# A nanobody against a Rikenellaceae riboflavin kinase/FMN adenylyltransferase

The surface this nanobody covers is formed mainly by two helices and the loops beside them, where exposed charges lie among small and hydrophobic side chains. It belongs to the bifunctional riboflavin kinase/FMN adenylyltransferase from Rikenellaceae, and the sequence used may represent one domain of the enzyme. All structures here are predicted, and the binding outcomes are computed from their interfaces rather than measured.

Target sequence: MRVFHGFDALPHFVRPAVTVGSYDGVHLGHRALIGRLIAEARANGGESIVLTFEPHPRITLGKAEGLRLLTTLDEKTALLEELGVDNVIVIPFDRAFSALSGEEFADDYLIGKVGAETLVAGYNHRFGHDRIDCDTLAASGRLRVVKVGPCRVDGEHVSSTVIRRLLDEGKTAEAELLLGYSLQTEK

Starting nanobody: QVQLVESGGGLVQAGGSLRLSCAASGFTVSSNAMWWYRQAPGKEREWVAAISGRTGFTWYADSVKGRFTISRDNAKNTVYLQMNSLKPEDTAVYYCNVRMIGSPGELYDYWGQGTQVTVSA

Here is the predicted structure of the unmutated complex.
């Protein structure tokens, strides 16, 4: 797996499929989406790319109160490598980047810098400061959009927020079921 | 040299079961994500199931979820696809796949020759 910081020194990617998100914890819901990403890329002989953020967008936007990160950047990239992701682009999520519209992000970065052919996203995912949806992005350009449905355990949607809440309540075993791995070796 | 050899295909009636095998050589199945794909006549190759490298996490296409199970035997360096409750629409050539990283920036997909699965109504 290759890891890039920012967009300035990217190689040419072969028919890339991309996904965008914080992916904090790389939980079961993330793995379902990332599994689809890899499948779409490999079906066409292309590469998979995960675009993620450092710092977490809530930190840059001043909304980090009570935020507990589930994984470091290094832990997140190690989990992604185990799944078979080909490339990670770490976006430096500063205030200038946070001001992009969803269409500017898609046109200038996903298409213009990365050369993305396919975007794989959760059905409820939002892009840019204007929070456009997948259907809006699909209608705007040359980008094929693949939507991935919700991941549920016992009827509950799997999310990093749910997992953080379970950990704060001391329900480590329940959090680990949603993560799909053990946290018992962490400090 | 990376090689993948699929076996275990055949003709089966709807509702039946088959177990496919993918014998791997030139790499370790426990260190690499392994994938099953299938291709029906006149259709594009589609993803079926996958198993991650070290952790052995599994995931499935919606069309096979609950019916198919991917597994591996590290001692035999072999990946399996257990296919239950087979339907005529599961008729395809089944391929296993691994992706290896070569020289900087080079990715190599390795495919087996495939094994035919035919499900009669």
């Amino acid at each position: 797996m290759r890891v890039f910081h920012g967009f300035d020194a990217l190689p040419h990617f072969v028919r890339p499929a991309v996904t965008v998100g914080s992916y904090d914890g790389v939980h079961l819901g993330h793995r379902a989406l990332i599994g689809r990403l890899i499948a779409e890329a490999r079906a066409n002989g292309g590469e998979s790319i995960v675009l993620t953020f450092e710092p977490h967008p809530r930190i840059t936007l001043g909304k980090a109160e009570g935020l507990r990160l589930l994984t470091t950047l290094d832990e997140k990239t190690a989990l992604l490598e185990e799944l078979g992701v080909d490339n990670v682009i770490v976006i430096p999520f500063d205030r200038a980047f946070s001001a992009l519209s969803g269409e500017e992000f898609a046109d200038d970065y996903l298409i213009g810098k990365v050369g993305a052919e396919t975007l794989v996203a959760g059905y409820n995912h939002r892009f840019g400061h204007d929070r456009i949806d997948c259907d809006t992005l699909a209608a705007s350009g040359r980008l094929r959009v693949v939507k991935v449905g919700p991941c549920r355990v016992d009827g509950e949607h799997v999310s990093s927020t749910v997992i953080r809440r379970l950990l704060d309540e001391g329900k480590t075993a329940e959090a680990e079921l949603l993560l799909g791995y053990s946290l018992q070796t962490e400090k | 040299q990376v090689q993948l050899v699929e076996s275990g295909g055949g003709l089966v009636q709807a509702g039946g079961s088959l177990r496919l095998s993918c014998a791997a050589s030139g790499f370790t199945v426990s260190s690499n994500a392994m994938w099953w794909y299938r291709q029906a006549p006149g259709k594009e190759r589609e993803w079926v199931a996958a198993i991650s490298g070290r952790t052995g996490f599994t995931w499935y296409a919606d069309s096979v979820k609950g019916r198919f199970t991917i597994s591996r035997d590290n001692a035999k360096n072999t990946v399996y696809l257990q296919m239950n409750s087979l339907k005529p629409e599961d008729t395809a050539v089944y391929y296993c796949n691994v992706r290896m990283i070569g020289s900087p920036g080079e990715l190599y997909d390795y495919w087996g020759q495939g094994t035919q699965v035919t499900v009669s109504a």

Residues are numbered sequentially along each chain, without an antibody numbering scheme. In the starting model, the binder's Trp35 (CDR1) and Trp47 (framework) lie along the target helix bearing Gly35, Arg36, Ile38, Ala39 and Arg42. CDR2 reaches Glu82 and Leu83 on the other helix, while CDR3 meets the target's Arg42, Gly46, Glu47 and Asp86. Each variant is built from the baseline, the best design so far, and compared with it.

## Phe57Glu

This edit produces a large predicted loss. In the baseline, the binder's Phe57 in CDR2 rests against the target's Leu28 and Arg31. Glutamate might seem a natural partner for arginine, but it also replaces a broad hydrophobic ring with a charge that is costly to bury. The variant cannot be placed reliably on the target, so that explanation is an inference. Phe57 stays.

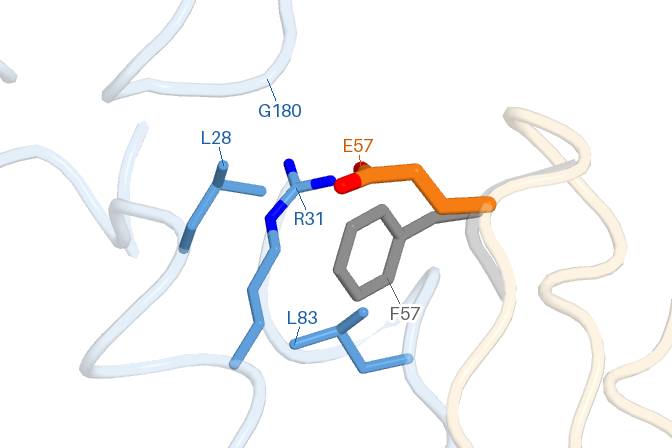
Phe57Glu is overlaid on the baseline pose near target Leu28, Arg31 and Leu83, with the old side chain gray, the new one orange and target residues blue. Throughout, dashed lines are the polar contacts of just the one model drawn; only those that persist from model to model count as bonds in the text.

## Thr55Arg

Predicted binding is stronger with arginine at this CDR2 position. Threonine simply touches the target's Glu82, whereas arginine keeps that contact and adds a salt bridge and a backbone hydrogen bond to the same residue. A long, positive side chain appears well matched to this exposed acid. The binder's Phe57 also trades the target's Leu28 for Leu83 and Tyr181, which may contribute. Thr55Arg enters the baseline.

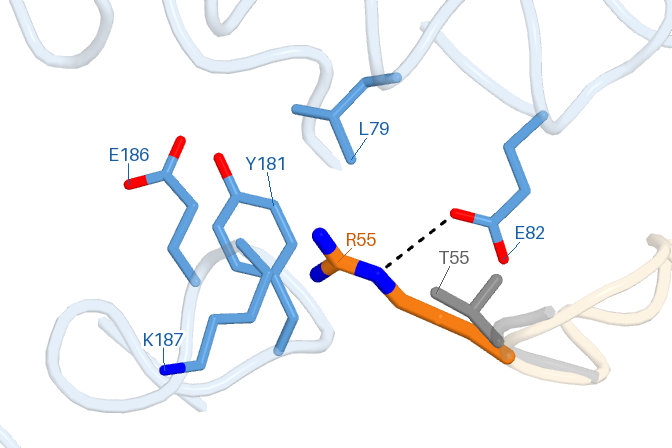
Thr55Arg is shown with target Leu79, Glu82 and Tyr181.

## Ser52His

The histidine variant comes out far behind in the prediction. The binder's Ser52, in CDR2, sits against the target's Glu82 and Leu83. An imidazole ring needs much more room than a serine hydroxyl and may keep the loop from settling onto the helix, although the modelled complex is too uncertain to confirm a clash. The baseline keeps serine.

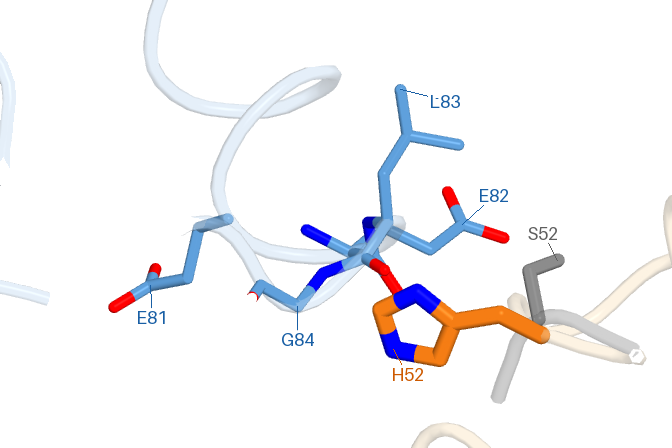
Ser52His is superimposed on the baseline pose beside target Glu82 and Leu83.

## Phe57Ile

Isoleucine is computed to be strongly unfavorable. The binder's Phe57 now lies against the target's Arg31, Leu83 and Tyr181, and no dependable binding arrangement emerges once it is replaced. Isoleucine is hydrophobic but shorter and branched near the backbone, which suggests that this site needs the ring's shape and reach as well as its nonpolar character. The edit is dropped.

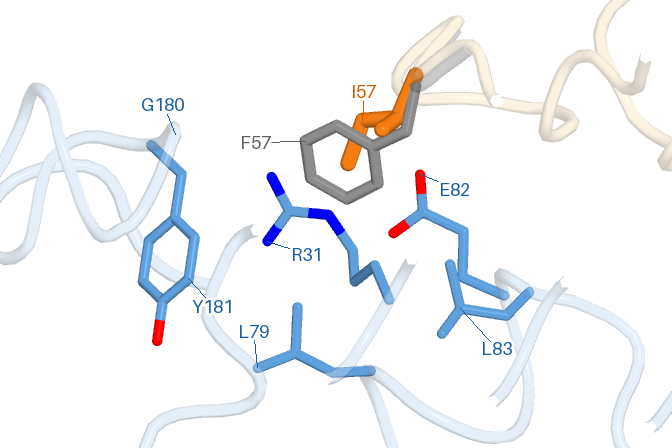
Phe57Ile is laid onto the baseline pose among target Arg31, Leu83 and Tyr181.

## Ser52Thr

Adding a methyl group at position 52 gives a predicted loss. Threonine still touches the target's Leu83 and forms a hydrogen bond to the backbone of Glu82, but no longer nestles against Glu82 as serine does. The binder's Arg54 gains a backbone hydrogen bond to Glu82, while its Phe57 loses the target's Tyr181. Together with the histidine result, this points to a tight space where extra bulk disturbs the loop, at a cost that new hydrogen bonds do not repay. Ser52 remains.

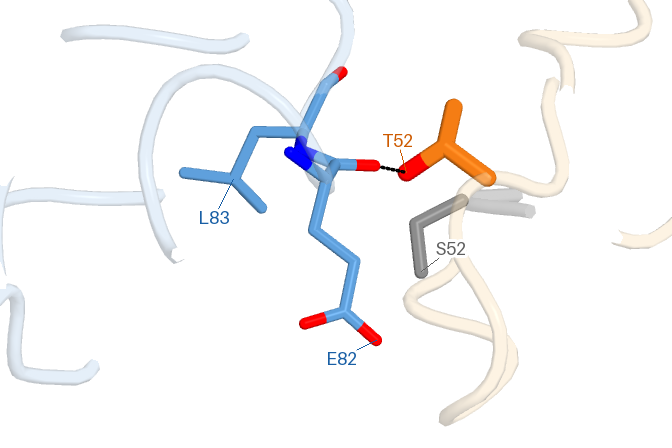
Ser52Thr appears next to target Glu82 and Leu83.

## Arg54His

This CDR2 variant comes out behind the baseline in the prediction. Both the binder's arginine and its histidine replacement lie against the target's Glu82, so the contacts do not explain the difference. Histidine is mostly uncharged at neutral pH, and losing a positive charge beside an acidic patch is one plausible cause. Arg54 is retained.

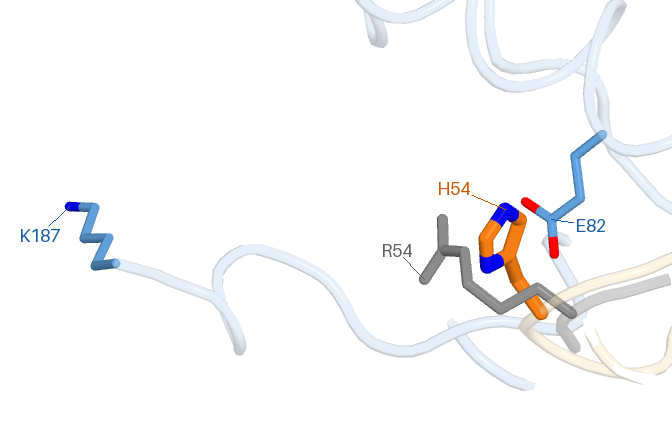
Arg54His is drawn with target Glu82 and Lys187.

## Phe57Tyr

With tyrosine at position 57, predicted binding is weaker. The new ring preserves contact with the target's Arg31 and Tyr181 but loses Leu83. The added hydroxyl makes no hydrogen bond to the target and may shift the ring away from the leucine. Being aromatic is apparently not enough, and the baseline keeps phenylalanine.

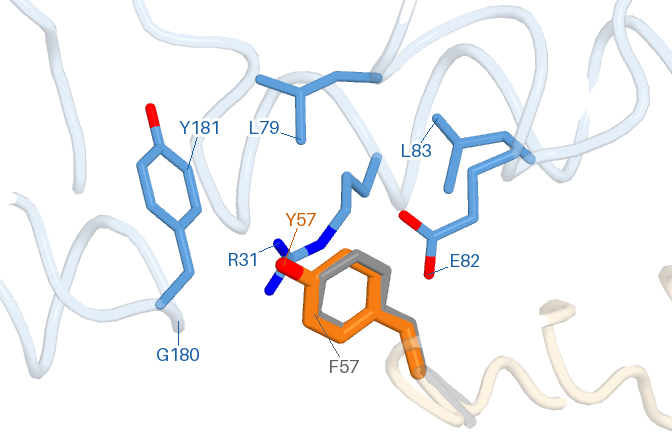
Phe57Tyr is shown among target Arg31, Leu83 and Tyr181.

## Asp109Gln

A large predicted loss follows this CDR3 edit. The binder's Asp109 only grazes the target's Arg42 and Gly45, and the variant has no trustworthy placement, so direct contacts say little about the size of the effect. The negative charge may ease the close approach of the binder's Arg99 to the target's Arg42, or aspartate may help shape CDR3. The edit is not kept.

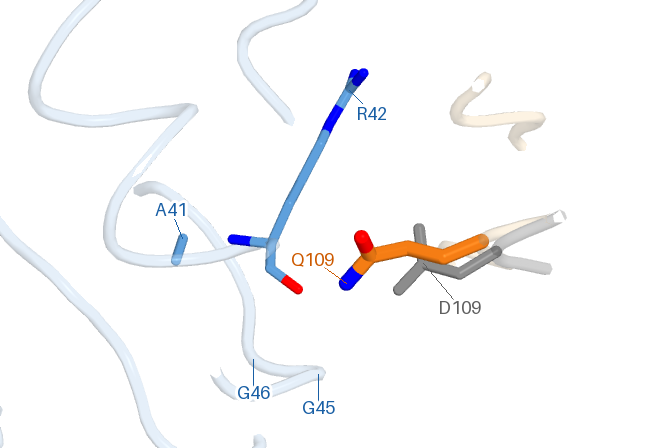
Asp109Gln is overlaid on the baseline pose near target Arg42 and Gly45.

## Asp109Tyr

Tyrosine here is also computed to be highly unfavorable. Aspartate's glancing contact with the target's Arg42 and Gly45 gives way to a complex that cannot be modelled with confidence. Glutamine and tyrosine differ greatly, yet both are larger than aspartate and both remove its charge. Either property could matter, and these variants do not separate them. Asp109 stays.

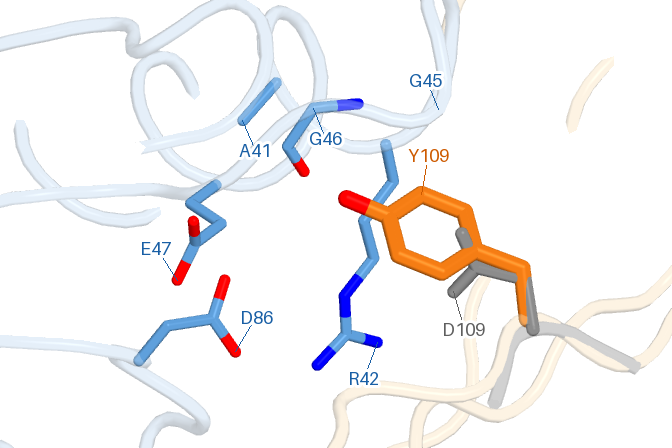
Asp109Tyr is superimposed on the baseline pose near target Arg42, Gly45 and Asp86.

## Gly53Ala

Alanine at this CDR2 position brings a predicted gain. In the baseline, the binder's Gly53 scarcely reaches the target's Glu82. Alanine rests against that residue and restores a backbone-to-backbone hydrogen bond that glycine makes in the starting model. The methyl group probably adds a little contact surface while restricting the loop to a suitable conformation. Gly53Ala joins Thr55Arg in the baseline.

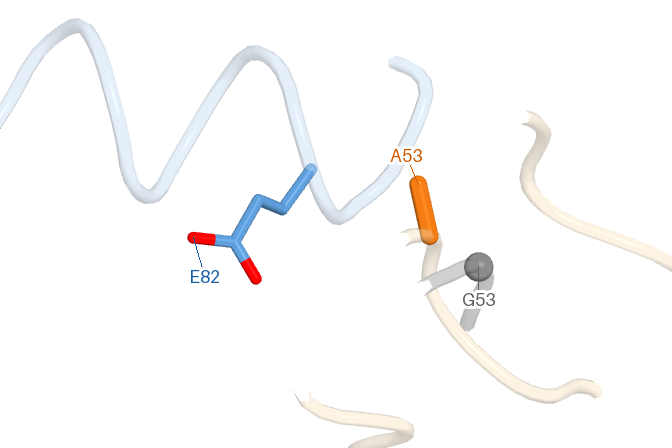
Gly53Ala is shown beside target Glu82.

## Arg55Asn

Replacing the binder's Arg55 with asparagine is computed to be unfavorable. Asparagine forms a hydrogen bond to the target's Glu82, but arginine's salt bridge, backbone hydrogen bond and close packing all disappear. As with the original threonine, a short neutral side chain seems a poorer partner for this glutamate than a long cation. Arg55 is kept.

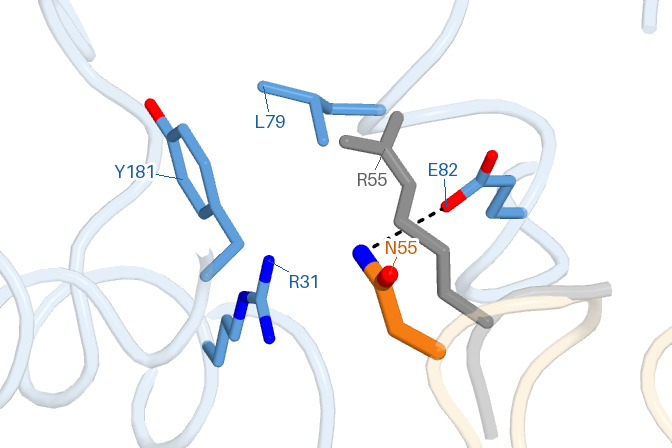
Arg55Asn is drawn with target Leu79, Glu82 and Tyr181.

## Ile101Gln

The prediction is essentially unchanged by this CDR3 edit. The binder's Ile101 only brushes the target's Met1, and glutamine does the same. Indifference to a swap from hydrophobic to polar is consistent with a position at the rim of the interface. With no clear advantage to glutamine, the baseline retains isoleucine.

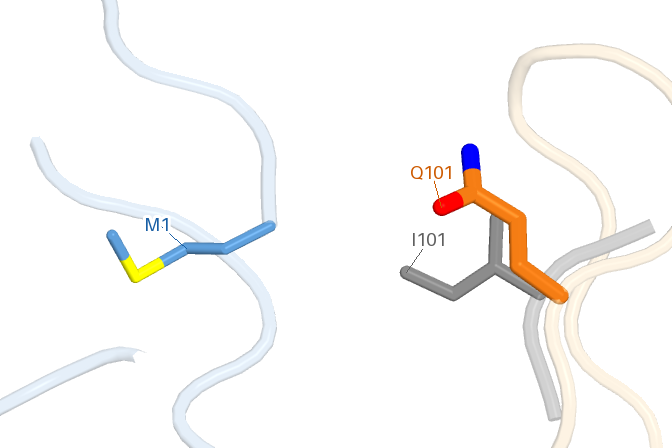
Ile101Gln appears near target Met1.

## Phe57Leu

Leucine comes out behind phenylalanine in the prediction. In the current baseline, the binder's Phe57 spans the target's Arg31, Leu79, Leu83 and Tyr181. Leucine holds Arg31 and Tyr181 but reaches neither target leucine, and the binder's Trp35 loses the target's Ala39. Alongside the glutamate, isoleucine and tyrosine results, this suggests a site best filled by a flat, wholly nonpolar ring. Phe57 remains.

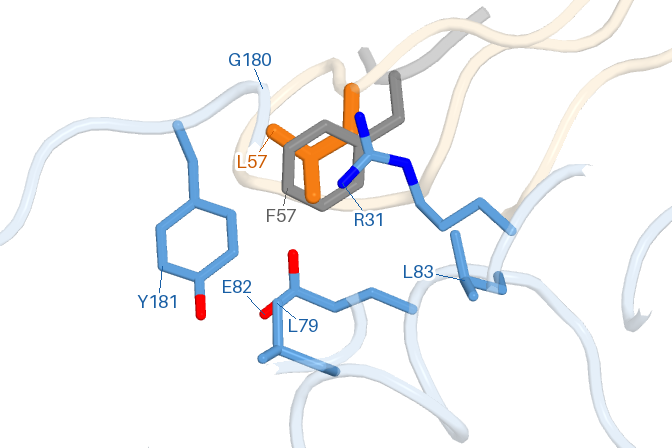
Phe57Leu is shown among target Arg31, Leu79, Leu83 and Tyr181.

## Arg55Pro

Predicted binding is much weaker with proline, and the variant's position on the target is left uncertain. The binder's Arg55 lies against the target's Glu82 and holds it through a salt bridge and a backbone hydrogen bond. Proline has no charge, lacks a backbone NH and constrains the loop, so it could disrupt both the pairing and the shape of CDR2. The edit is discarded.

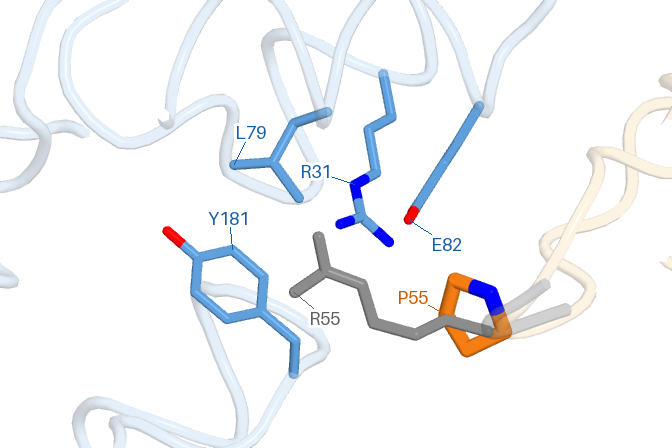
Arg55Pro is laid onto the baseline pose near target Leu79, Glu82 and Tyr181.

## Trp59Met

Methionine at this CDR2 position yields a large predicted gain. The binder's Trp59 touches the target's Gly35 and Leu83, whereas methionine keeps Leu83 and reaches Arg31. The target's Gly35 now meets the binder's Trp47 instead. A slender, flexible side chain may fit between the helices more easily than a rigid indole and let the framework settle closer, though this modest exchange of contacts does not fully account for the size of the gain. Trp59Met is carried forward.

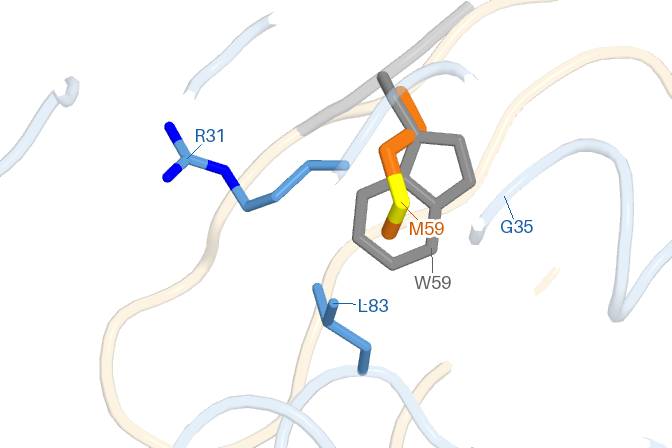
Trp59Met is drawn with target Arg31, Gly35 and Leu83.

## Arg55Ser

The serine variant falls far behind in the prediction. It makes backbone and side-chain hydrogen bonds to the target's Glu82, but gives up arginine's salt bridge and its packing against Leu79 and Glu82. The binder's Arg54 takes up a salt bridge with Glu82, evidently without making good the loss. Farther away, the binder's Trp35 loses the target's Gly35 and Ala39, and its Leu107 loses Asp86, suggesting that Arg55 helps seat the whole nanobody. The baseline is unchanged.

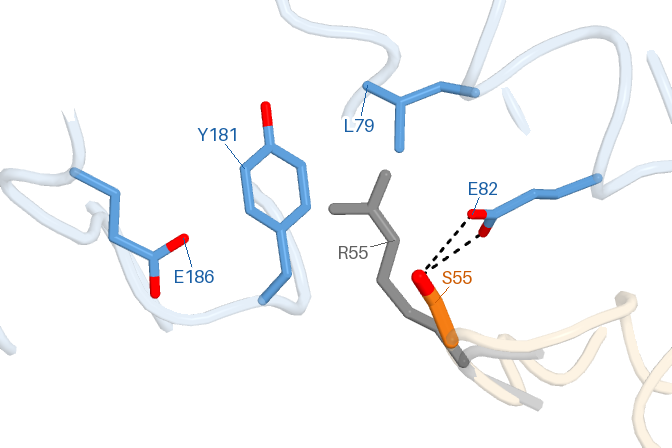
Arg55Ser is shown with target Leu79, Glu82 and Tyr181.

## The resulting design

The best design overall carries Gly53Ala+Thr55Arg+Trp59Met, all in CDR2. Its interface is modelled with confidence, and its predicted binding is much stronger than that of the starting nanobody.

Final nanobody: QVQLVESGGGLVQAGGSLRLSCAASGFTVSSNAMWWYRQAPGKEREWVAAISARRGFTMYADSVKGRFTISRDNAKNTVYLQMNSLKPEDTAVYYCNVRMIGSPGELYDYWGQGTQVTVSA

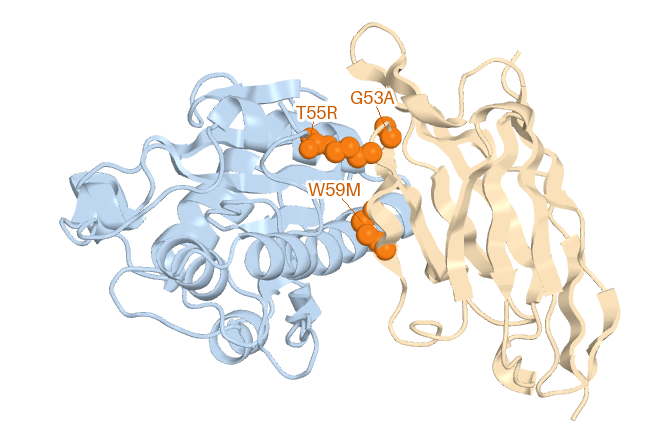
The whole final complex is shown with the target pale blue, the binder pale orange and the side chains that differ from the start as orange spheres.

## What this target wants from a binder

Around the target's Glu81 and Glu82, the predictions favor long, positive side chains supported by small neighbors. The binder's Arg55 forms a salt bridge with Glu82, and in the final model Arg54 forms one with Glu81. Ser52 fits close to the helix, and Ala53 supplies both packing and a backbone hydrogen bond.

For the adjoining patch of target Arg31, Leu79, Leu83 and Tyr181, they favor a plain aromatic ring at binder position 57 and flexible, nonpolar methionine over tryptophan at 59.

The rest of the modelled interface is carried by the binder's Trp35 and Trp47 on the helix around target Gly35 and Ala39, and by CDR3. There Asn97 hydrogen-bonds to the target's Arg42, Arg99 engages Asp86 and the Gly46 backbone, and Leu107 lies against Glu47 and Asp86. These binder positions are not varied, so their preferences remain untested. Aspartate is favored at 109 despite its marginal contact, while 101 tolerates either isoleucine or glutamine.

The predictions disfavor extra bulk at binder position 52, histidine at 54, short neutral residues or proline at 55, acidic, aliphatic or hydroxyl-bearing replacements at 57, and larger uncharged residues at 109.